# Fitting a minibinder to an LXG domain-containing protein

The surface the binder covers is built mostly from helices, with a short stretch of loop. It belongs to an LXG domain-containing protein from Enterococcaceae, and the sequence shown may be a single domain of that protein.

Target sequence: MINSIVTESENIGEEMNDSYEVIRQAIDSNKVDSLDTATLTSVHDVFMQGTAKYDVLVEEIAKLKAPVKVLGIHKKFQKSFDTYVVACKDMVEAVTESGVDVNGFNTSEANQDAATDEIAFSIQRITQLIMK

The starting minibinder, of 71 residues: VSELLRLPENPTAEDYRGAIERVKKALEEAEREFHKSGRIERYHYRQLAVTLTLALLALLLAKAKQAAKES

Folding the sequences together gives this model.
């Protein structure tokens, strides 16, 4: 159960990685206008499917029963992961058949970065509680 | 990632500690590679950090549940 949640998280990330790189490289090279409709639609669909799977993970994490000792950290992670998933959904909307909303894409990525920092901070707290 | 979570059938507290240290070290290495490259596999690093933190939470919950059963 818990191992399947971790494995699914890894699989979702791997599924979305190539599509993200197509857009990021186009933005960084100032070649967003060269992305054809088929590519934009494919990226959007991959992002949609990945974020839908993340929504399932959000619900599965919320349903885990955390003992009182670790309840606070579990809730903190839930919020941070939900924030990460919301930012991922914003990135989906930045890539449509019409083109790339570069500012929206970059803002959504910055929000993903911020959520990732919060998630990583939770690691230090989790480690401290377990190692004591 | 799943190999980092590898545990014996009836894990001891030390087995959980070992798995947690393996995941922690993998995160530290990923962070160093991300900063060292200067260029981003940004999405890869983000996905790895999220997944490894979820792995740590899973290990914490499993450890706490096992301790509750043994009390």
């Amino acid at each position: 159960m818990i191992n399947s949640i971790v494995t699914e998280s890894e699989n979702i990330g791997e599924e979305m990685n190539d599509s993200y790189e197509v857009i990021r490289q186009a933005i960084d090279s100032n070649k967003v206008d060269s992305l054809d409709t088929a590519t934009l639609t494919s990226v959007h669909d991959v992002f949609m499917q990945g974020t839908a799977k993340y929504d399932v993970l959000v619900e599965e994490i919320a349903k885990l029963k955390a003992p009182v000792k670790v309840l606070g950290i579990h809730k903190k992670f839930q919020k941070s992961f939900d924030t990460y998933v919301v930012a991922c959904k914003d990135m989906v909307e930045a890539v449509t058949e019409s083109g790339v909303d570069v500012n929206g894409f970059n803002t959504s990525e910055a929000n993903q970065d911020a959520a990732t920092d919060e998630i990583a901070f939770s690691i230090q707290r989790i480690t401290q509680l377990i190692m004591k | 990632v799943s190999e980092l979570l590898r545990l014996p059938e009836n894990p001891t507290a030390e087995d959980y500690r070992g798995a947690i240290e393996r995941v922690k070290k993998a995160l530290e290495e990923a962070e160093r590679e991300f900063h060292k490259s200067g260029r981003i596999e940004r999405y890869h690093y983000r996905q790895l950090a999220v997944t490894l933190t979820l792995a740590l939470l899973a290990l914490l919950l499993a450890k706490a549940k096992q301790a509750a059963k043994e009390s």

Nothing here has been assayed: every structure and every effect on binding is a computed prediction. Each mutant is made from, and compared with, the best design so far, called the baseline. All replacements are in the binder.

## 1. L56P

L56P on the target: a predicted impairment. Neither the start nor this mutant can be placed reliably on the target, so contacts offer no explanation. Position 56 lies in the binder's second helix, which proline, lacking a backbone amide hydrogen, probably disrupts. L56 stays.

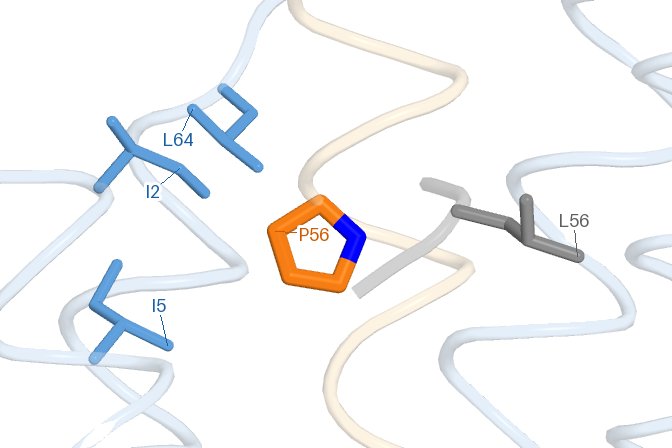
L56P near target I2, I5 and L64, with the old binder laid onto the new pose, the old side chain gray, the new one orange and target residues blue. Each close-up shows one of several predicted models, with close polar atoms joined by dashes; the discussion ignores those that don't recur across predictions.

## 2. A55L

Here A55L is examined. Predicted binding is essentially unaffected. Leucine adds nonpolar bulk to the second helix, but the binder's placement remains uncertain, so no contact can be assigned to it. The start remains the baseline.

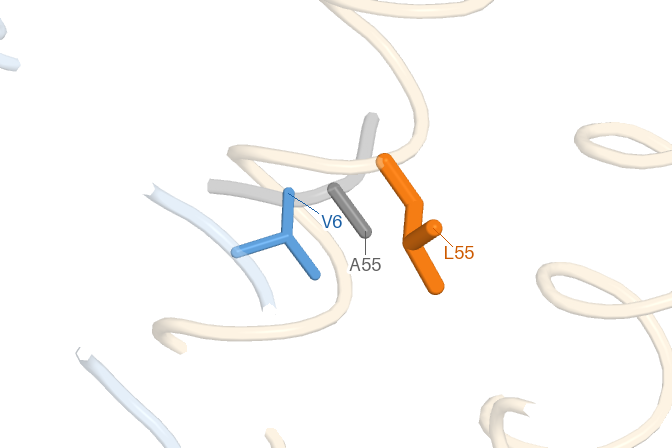
A55L with target V6.

## 3. Y43V, R46T and Q47E

It is Y43V, R46T and Q47E that are considered together here: modelled binding worsens. Again there is no dependable pose to read. Valine and threonine are β-branched and may destabilize the second helix, and the set also makes the binder more negative. These effects cannot be separated, and none of the replacements is kept.

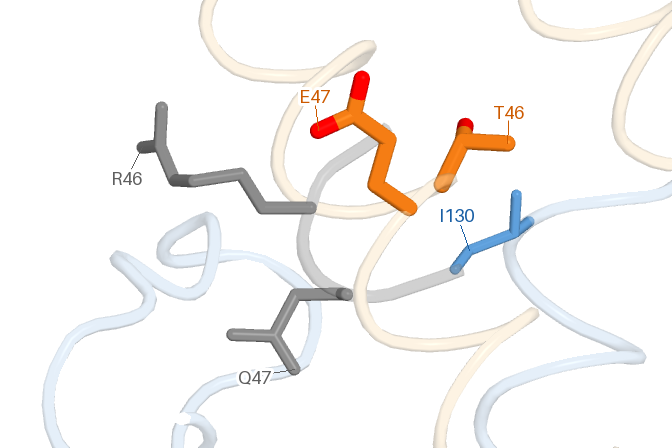
R46T and Q47E with target I130, the old binder laid onto the new pose.

## 4. T53A

T53A is assessed. Verdict: a large predicted gain. The binder now takes a well-defined position, with A53 of its second helix resting against target F77 and I123. A reasonable inference is that threonine's branched, polar side chain fits poorly against these hydrophobic residues, whereas alanine allows a close approach and also favors the helix. This mutant becomes the baseline.

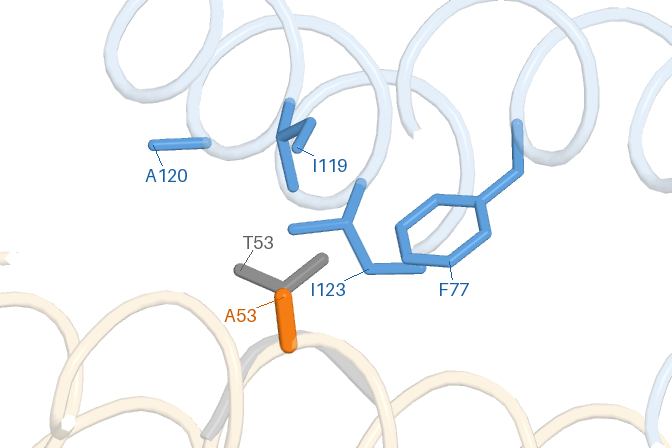
T53A with target F77, I119, A120 and I123.

## 5. K63Y

K63Y on the target: a predicted improvement. Lysine, late in the second helix, touches target M131, while tyrosine covers both I130 and M131. Its flat ring probably suits this nonpolar patch better than a flexible, charged chain. Elsewhere, binder Y43 meets target M16 and binder A55 leaves target V6. K63Y is carried forward.

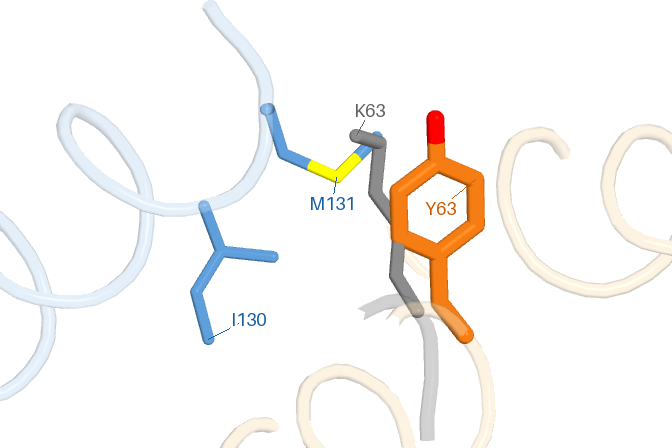
K63Y with target I130 and M131.

## 6. L61E

Here L61E is examined. Computed binding is about the same. Leucine, in the second helix, lies against target loop residues L64 and A66. Glutamate keeps L64 and trades A66 for a hydrogen bond to the backbone of target K65. Binder V1 loses its backbone hydrogen bond to target E10, and binder L60 loses target I123. The gains and losses may cancel, and L61 stays.

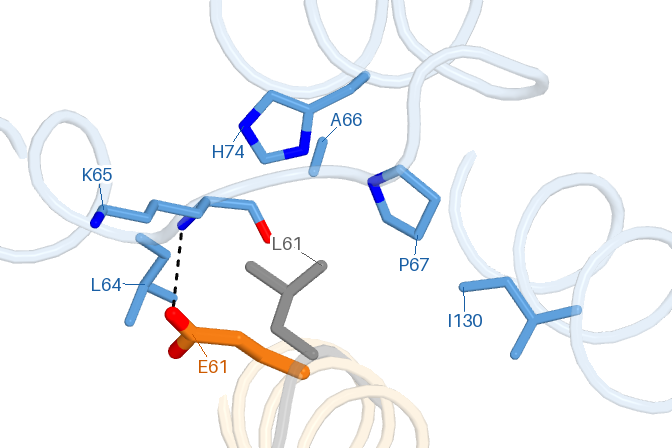
L61E with target L64, K65, A66 and P67.

## 7. R17K, V50E and L60P

It is R17K, V50E and L60P whose consequences come next: predicted binding worsens greatly. K17, in the first helix, still touches target M131. In the second helix, V50 lies against target F81 and Y84; glutamate loses F81, though it hydrogen-bonds to target T116. L60 spans target I123, I126, T127, I130 and M131, of which proline retains only T127 and I130. A charge beside aromatic rings and a proline within a helix are both plausible causes. The baseline stands.

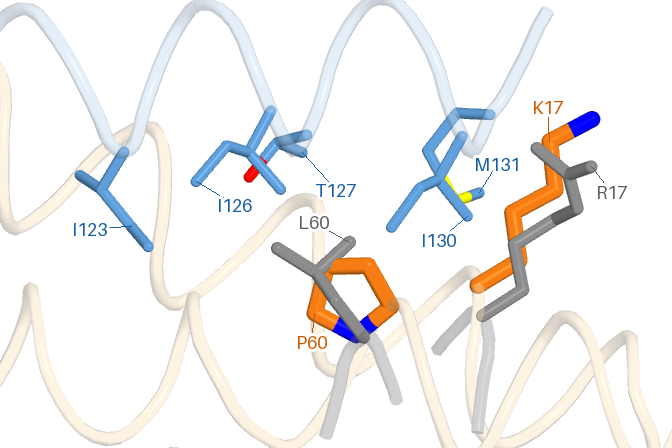
L60P and R17K with target I123, I126, T127, I130 and M131.

## 8. L5Y, R17W and L56H

L5Y, R17W and L56H are assessed together. Verdict: a large predicted loss. Binder loop residue Y5 keeps target V6 and adds I2, W17 stays on target M131, and H56 keeps target I123 while adding a hydrogen bond to T127. However, binder V1, F34 and Y43 lose their packing against target V6, T116 and M16, respectively. The rings may shift the binder, or histidine may be too polar for its site, but the contacts do not settle the matter. All three are discarded.

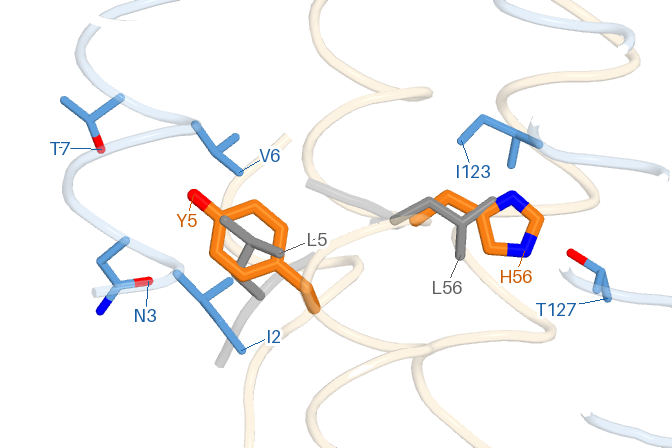
L5Y and L56H with target I2, V6, I123 and T127.

## 9. E31K, L60Y and Y63K

E31K, L60Y and Y63K on the target: a predicted impairment. K31, in the first helix, keeps target A120 and hydrogen-bonds to Q124. Y60 reaches target P67 and hydrogen-bonds to H74, but gives up T127 and M131. K63 only grazes target I130. Undoing the favorable replacement of mutant 5 probably contributes, although the other two may share the cost. The baseline is unchanged.

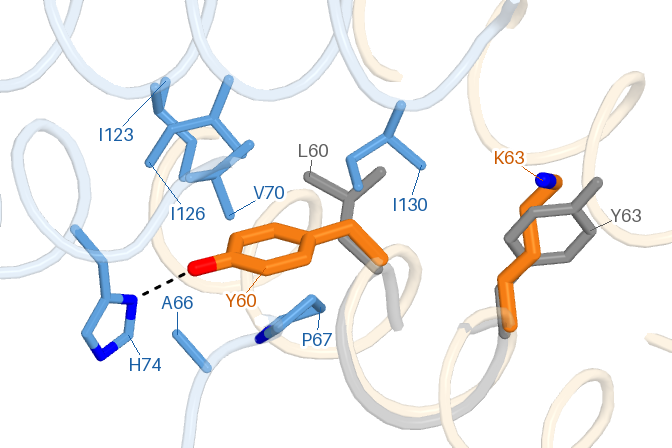
L60Y and Y63K with target P67, H74, I123, I126 and I130.

## 10. L61F

Here L61F is examined. Modelled binding is enhanced. Phenylalanine keeps leucine's partners, target L64 and A66, and extends to K65, P67, V70, H74 and I130. The ring appears to fill a recess between the target's loop and helices that neither leucine nor glutamate fills. Binder R46 also gains a salt bridge to target E109. L61F joins the baseline.

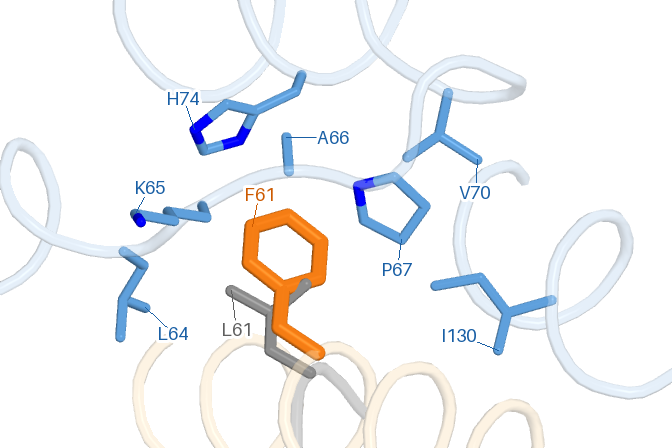
L61F with target L64 to P67, V70, H74 and I130.

## 11. S2R

It is S2R that is considered here: predicted binding holds. Serine, in the binder's opening loop, has no lasting contact, and arginine merely brushes target V6, T7 and E10 without forming a salt bridge. Binder L5 also slips off target V6. The position seems peripheral, and S2 stays.

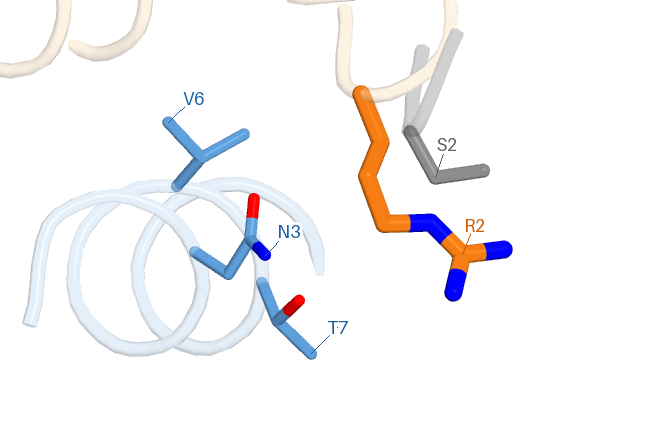
S2R with target N3, V6 and T7.

## 12. Q47A

Q47A is assessed. Verdict: neutral for predicted binding. Shortening this second-helix residue removes a hydrogen bond to target N17 and leaves only glancing contact with G13 and Y84. Binder T51 gains a hydrogen bond to the backbone of target S9, while binder R46 loses its bridge to target E109. Glutamine's bond may be worth little because water can replace it. Q47A is not adopted.

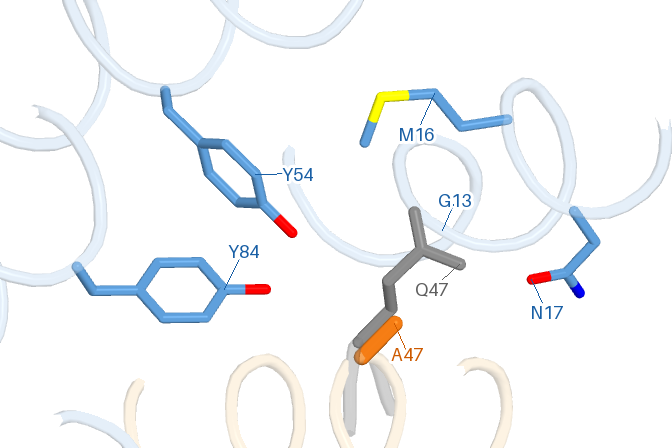
Q47A with target G13, M16, N17, Y54 and Y84.

## 13. R17K

R17K on the target: a probable wash, as modelled. Either side chain can lay its methylene groups against target M131, although binder R46 again loses target E109. This result suggests that the large loss in mutant 7 comes from V50E, L60P or both. R17 stays.

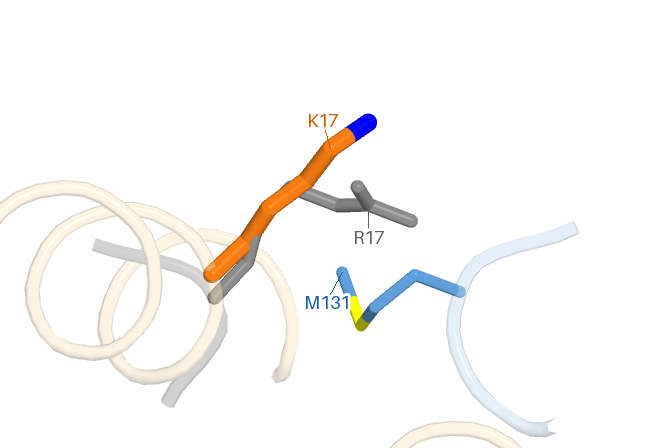
R17K with target M131.

## 14. L5V, E31M and R39G

Here L5V, E31M and R39G are examined. Together they enhance predicted binding. V5 touches target I2 and V6, as leucine does in the baseline. M31 gives up a hydrogen bond to target Q124 but extends its packing from A120 to T116 and D117. In the loop between the binder's helices, R39 forms a salt bridge with target D28 but sits close to the like-charged R24. Glycine removes both interactions and only skims target Y20 and R24.

Elsewhere, binder Q47 hydrogen-bonds to target Y54, binder A53 regains contact with target F77, and binder Y43 leaves target M16. Broader packing and relief of repulsion are both plausible reasons, but no replacement is isolated. All three are carried forward.

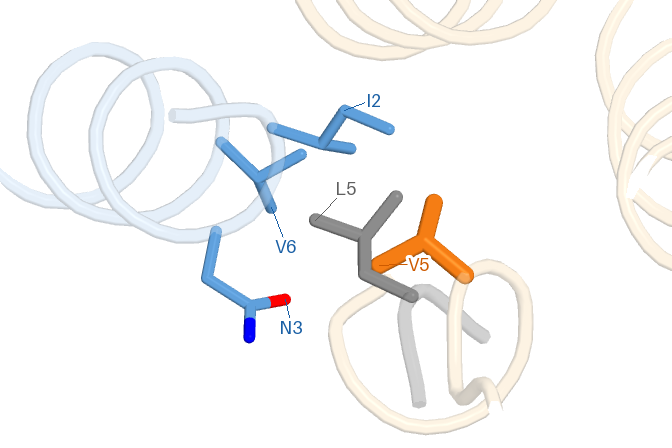
L5V with target I2, N3 and V6.

## 15. F61Y

It is F61Y whose effect is reported here: computed binding holds. Tyrosine retains all of phenylalanine's partners, adds target I126 and hydrogen-bonds to target H74, while binder L57 loses its contact with H74. The ring seems to supply the benefit, with no net return from the hydroxyl. F61 stays.

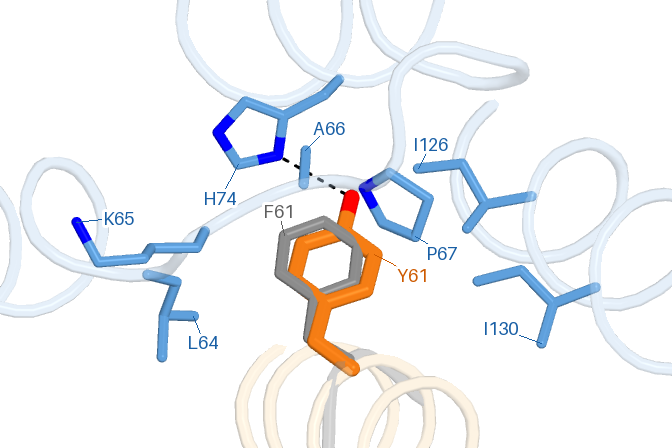
F61Y with target L64 to P67, H74, I126 and I130.

## 16. H35N

H35N is assessed. Verdict: predicted to be neutral. Histidine, in the first helix, hydrogen-bonds to target D117, which asparagine scarcely reaches. Binder R46 gains packing against target D113, so the lost bond may be either minor or compensated. H35 stays.

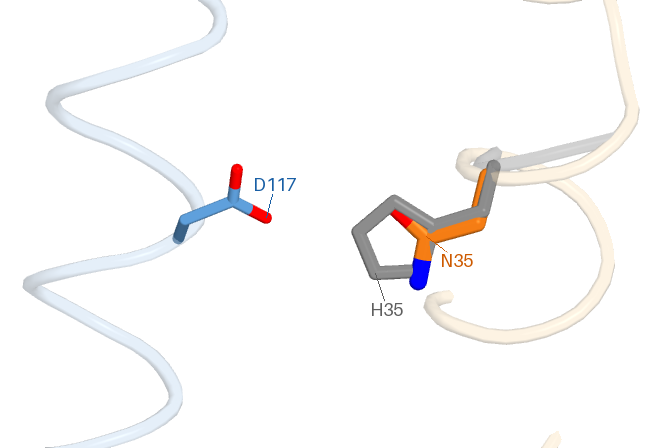
H35N with target D117.

## What the target asks of a binder

The best design is mutant 14, which carries L5V, E31M, R39G, T53A, L61F and K63Y. It has a confidently modelled interface and is predicted to bind far better than the start.

Its sequence: VSELVRLPENPTAEDYRGAIERVKKALEEAMREFHKSGGIERYHYRQLAVTLALALLALLFAYAKQAAKES

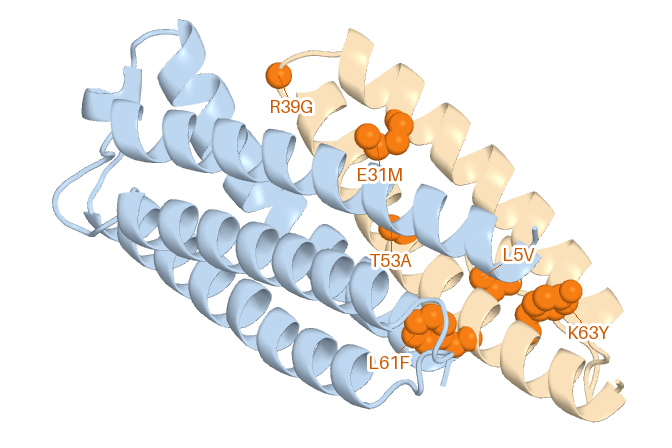
The whole final complex, with the target pale blue, the binder pale orange and side chains that differ from the start as orange spheres.

The predictions favor a largely nonpolar face on the binder's second helix. Alanine at 53, against target F77, gives the largest gain from a single replacement. Nearby, binder V50, L54, L56, L57 and L60 cover a surface that includes target F77, F81, Y84, I123 and I130. Aromatic rings are favored farther along: phenylalanine or tyrosine at 61, against the target loop from L64 to V70, and tyrosine at 63, over target I130 and M131.

Polar contacts border this core. Binder R42 and R46 pair with target D113, and R46 also with E109, though neither arginine is tested alone. The hydrogen bonds from binder positions 35 and 47 each appear dispensable. Valine at 5, methionine at 31 and glycine at 39 are favored as a set, which removes a positive charge from beside target R24.

The predictions disfavor proline in the second helix, threonine at 53 and lysine at 63. Glutamate at 50, histidine at 56 and tyrosine at 60 are also suspect, though each occurs only in combination. On this surface, the models reward close nonpolar fit more consistently than an added hydrogen bond.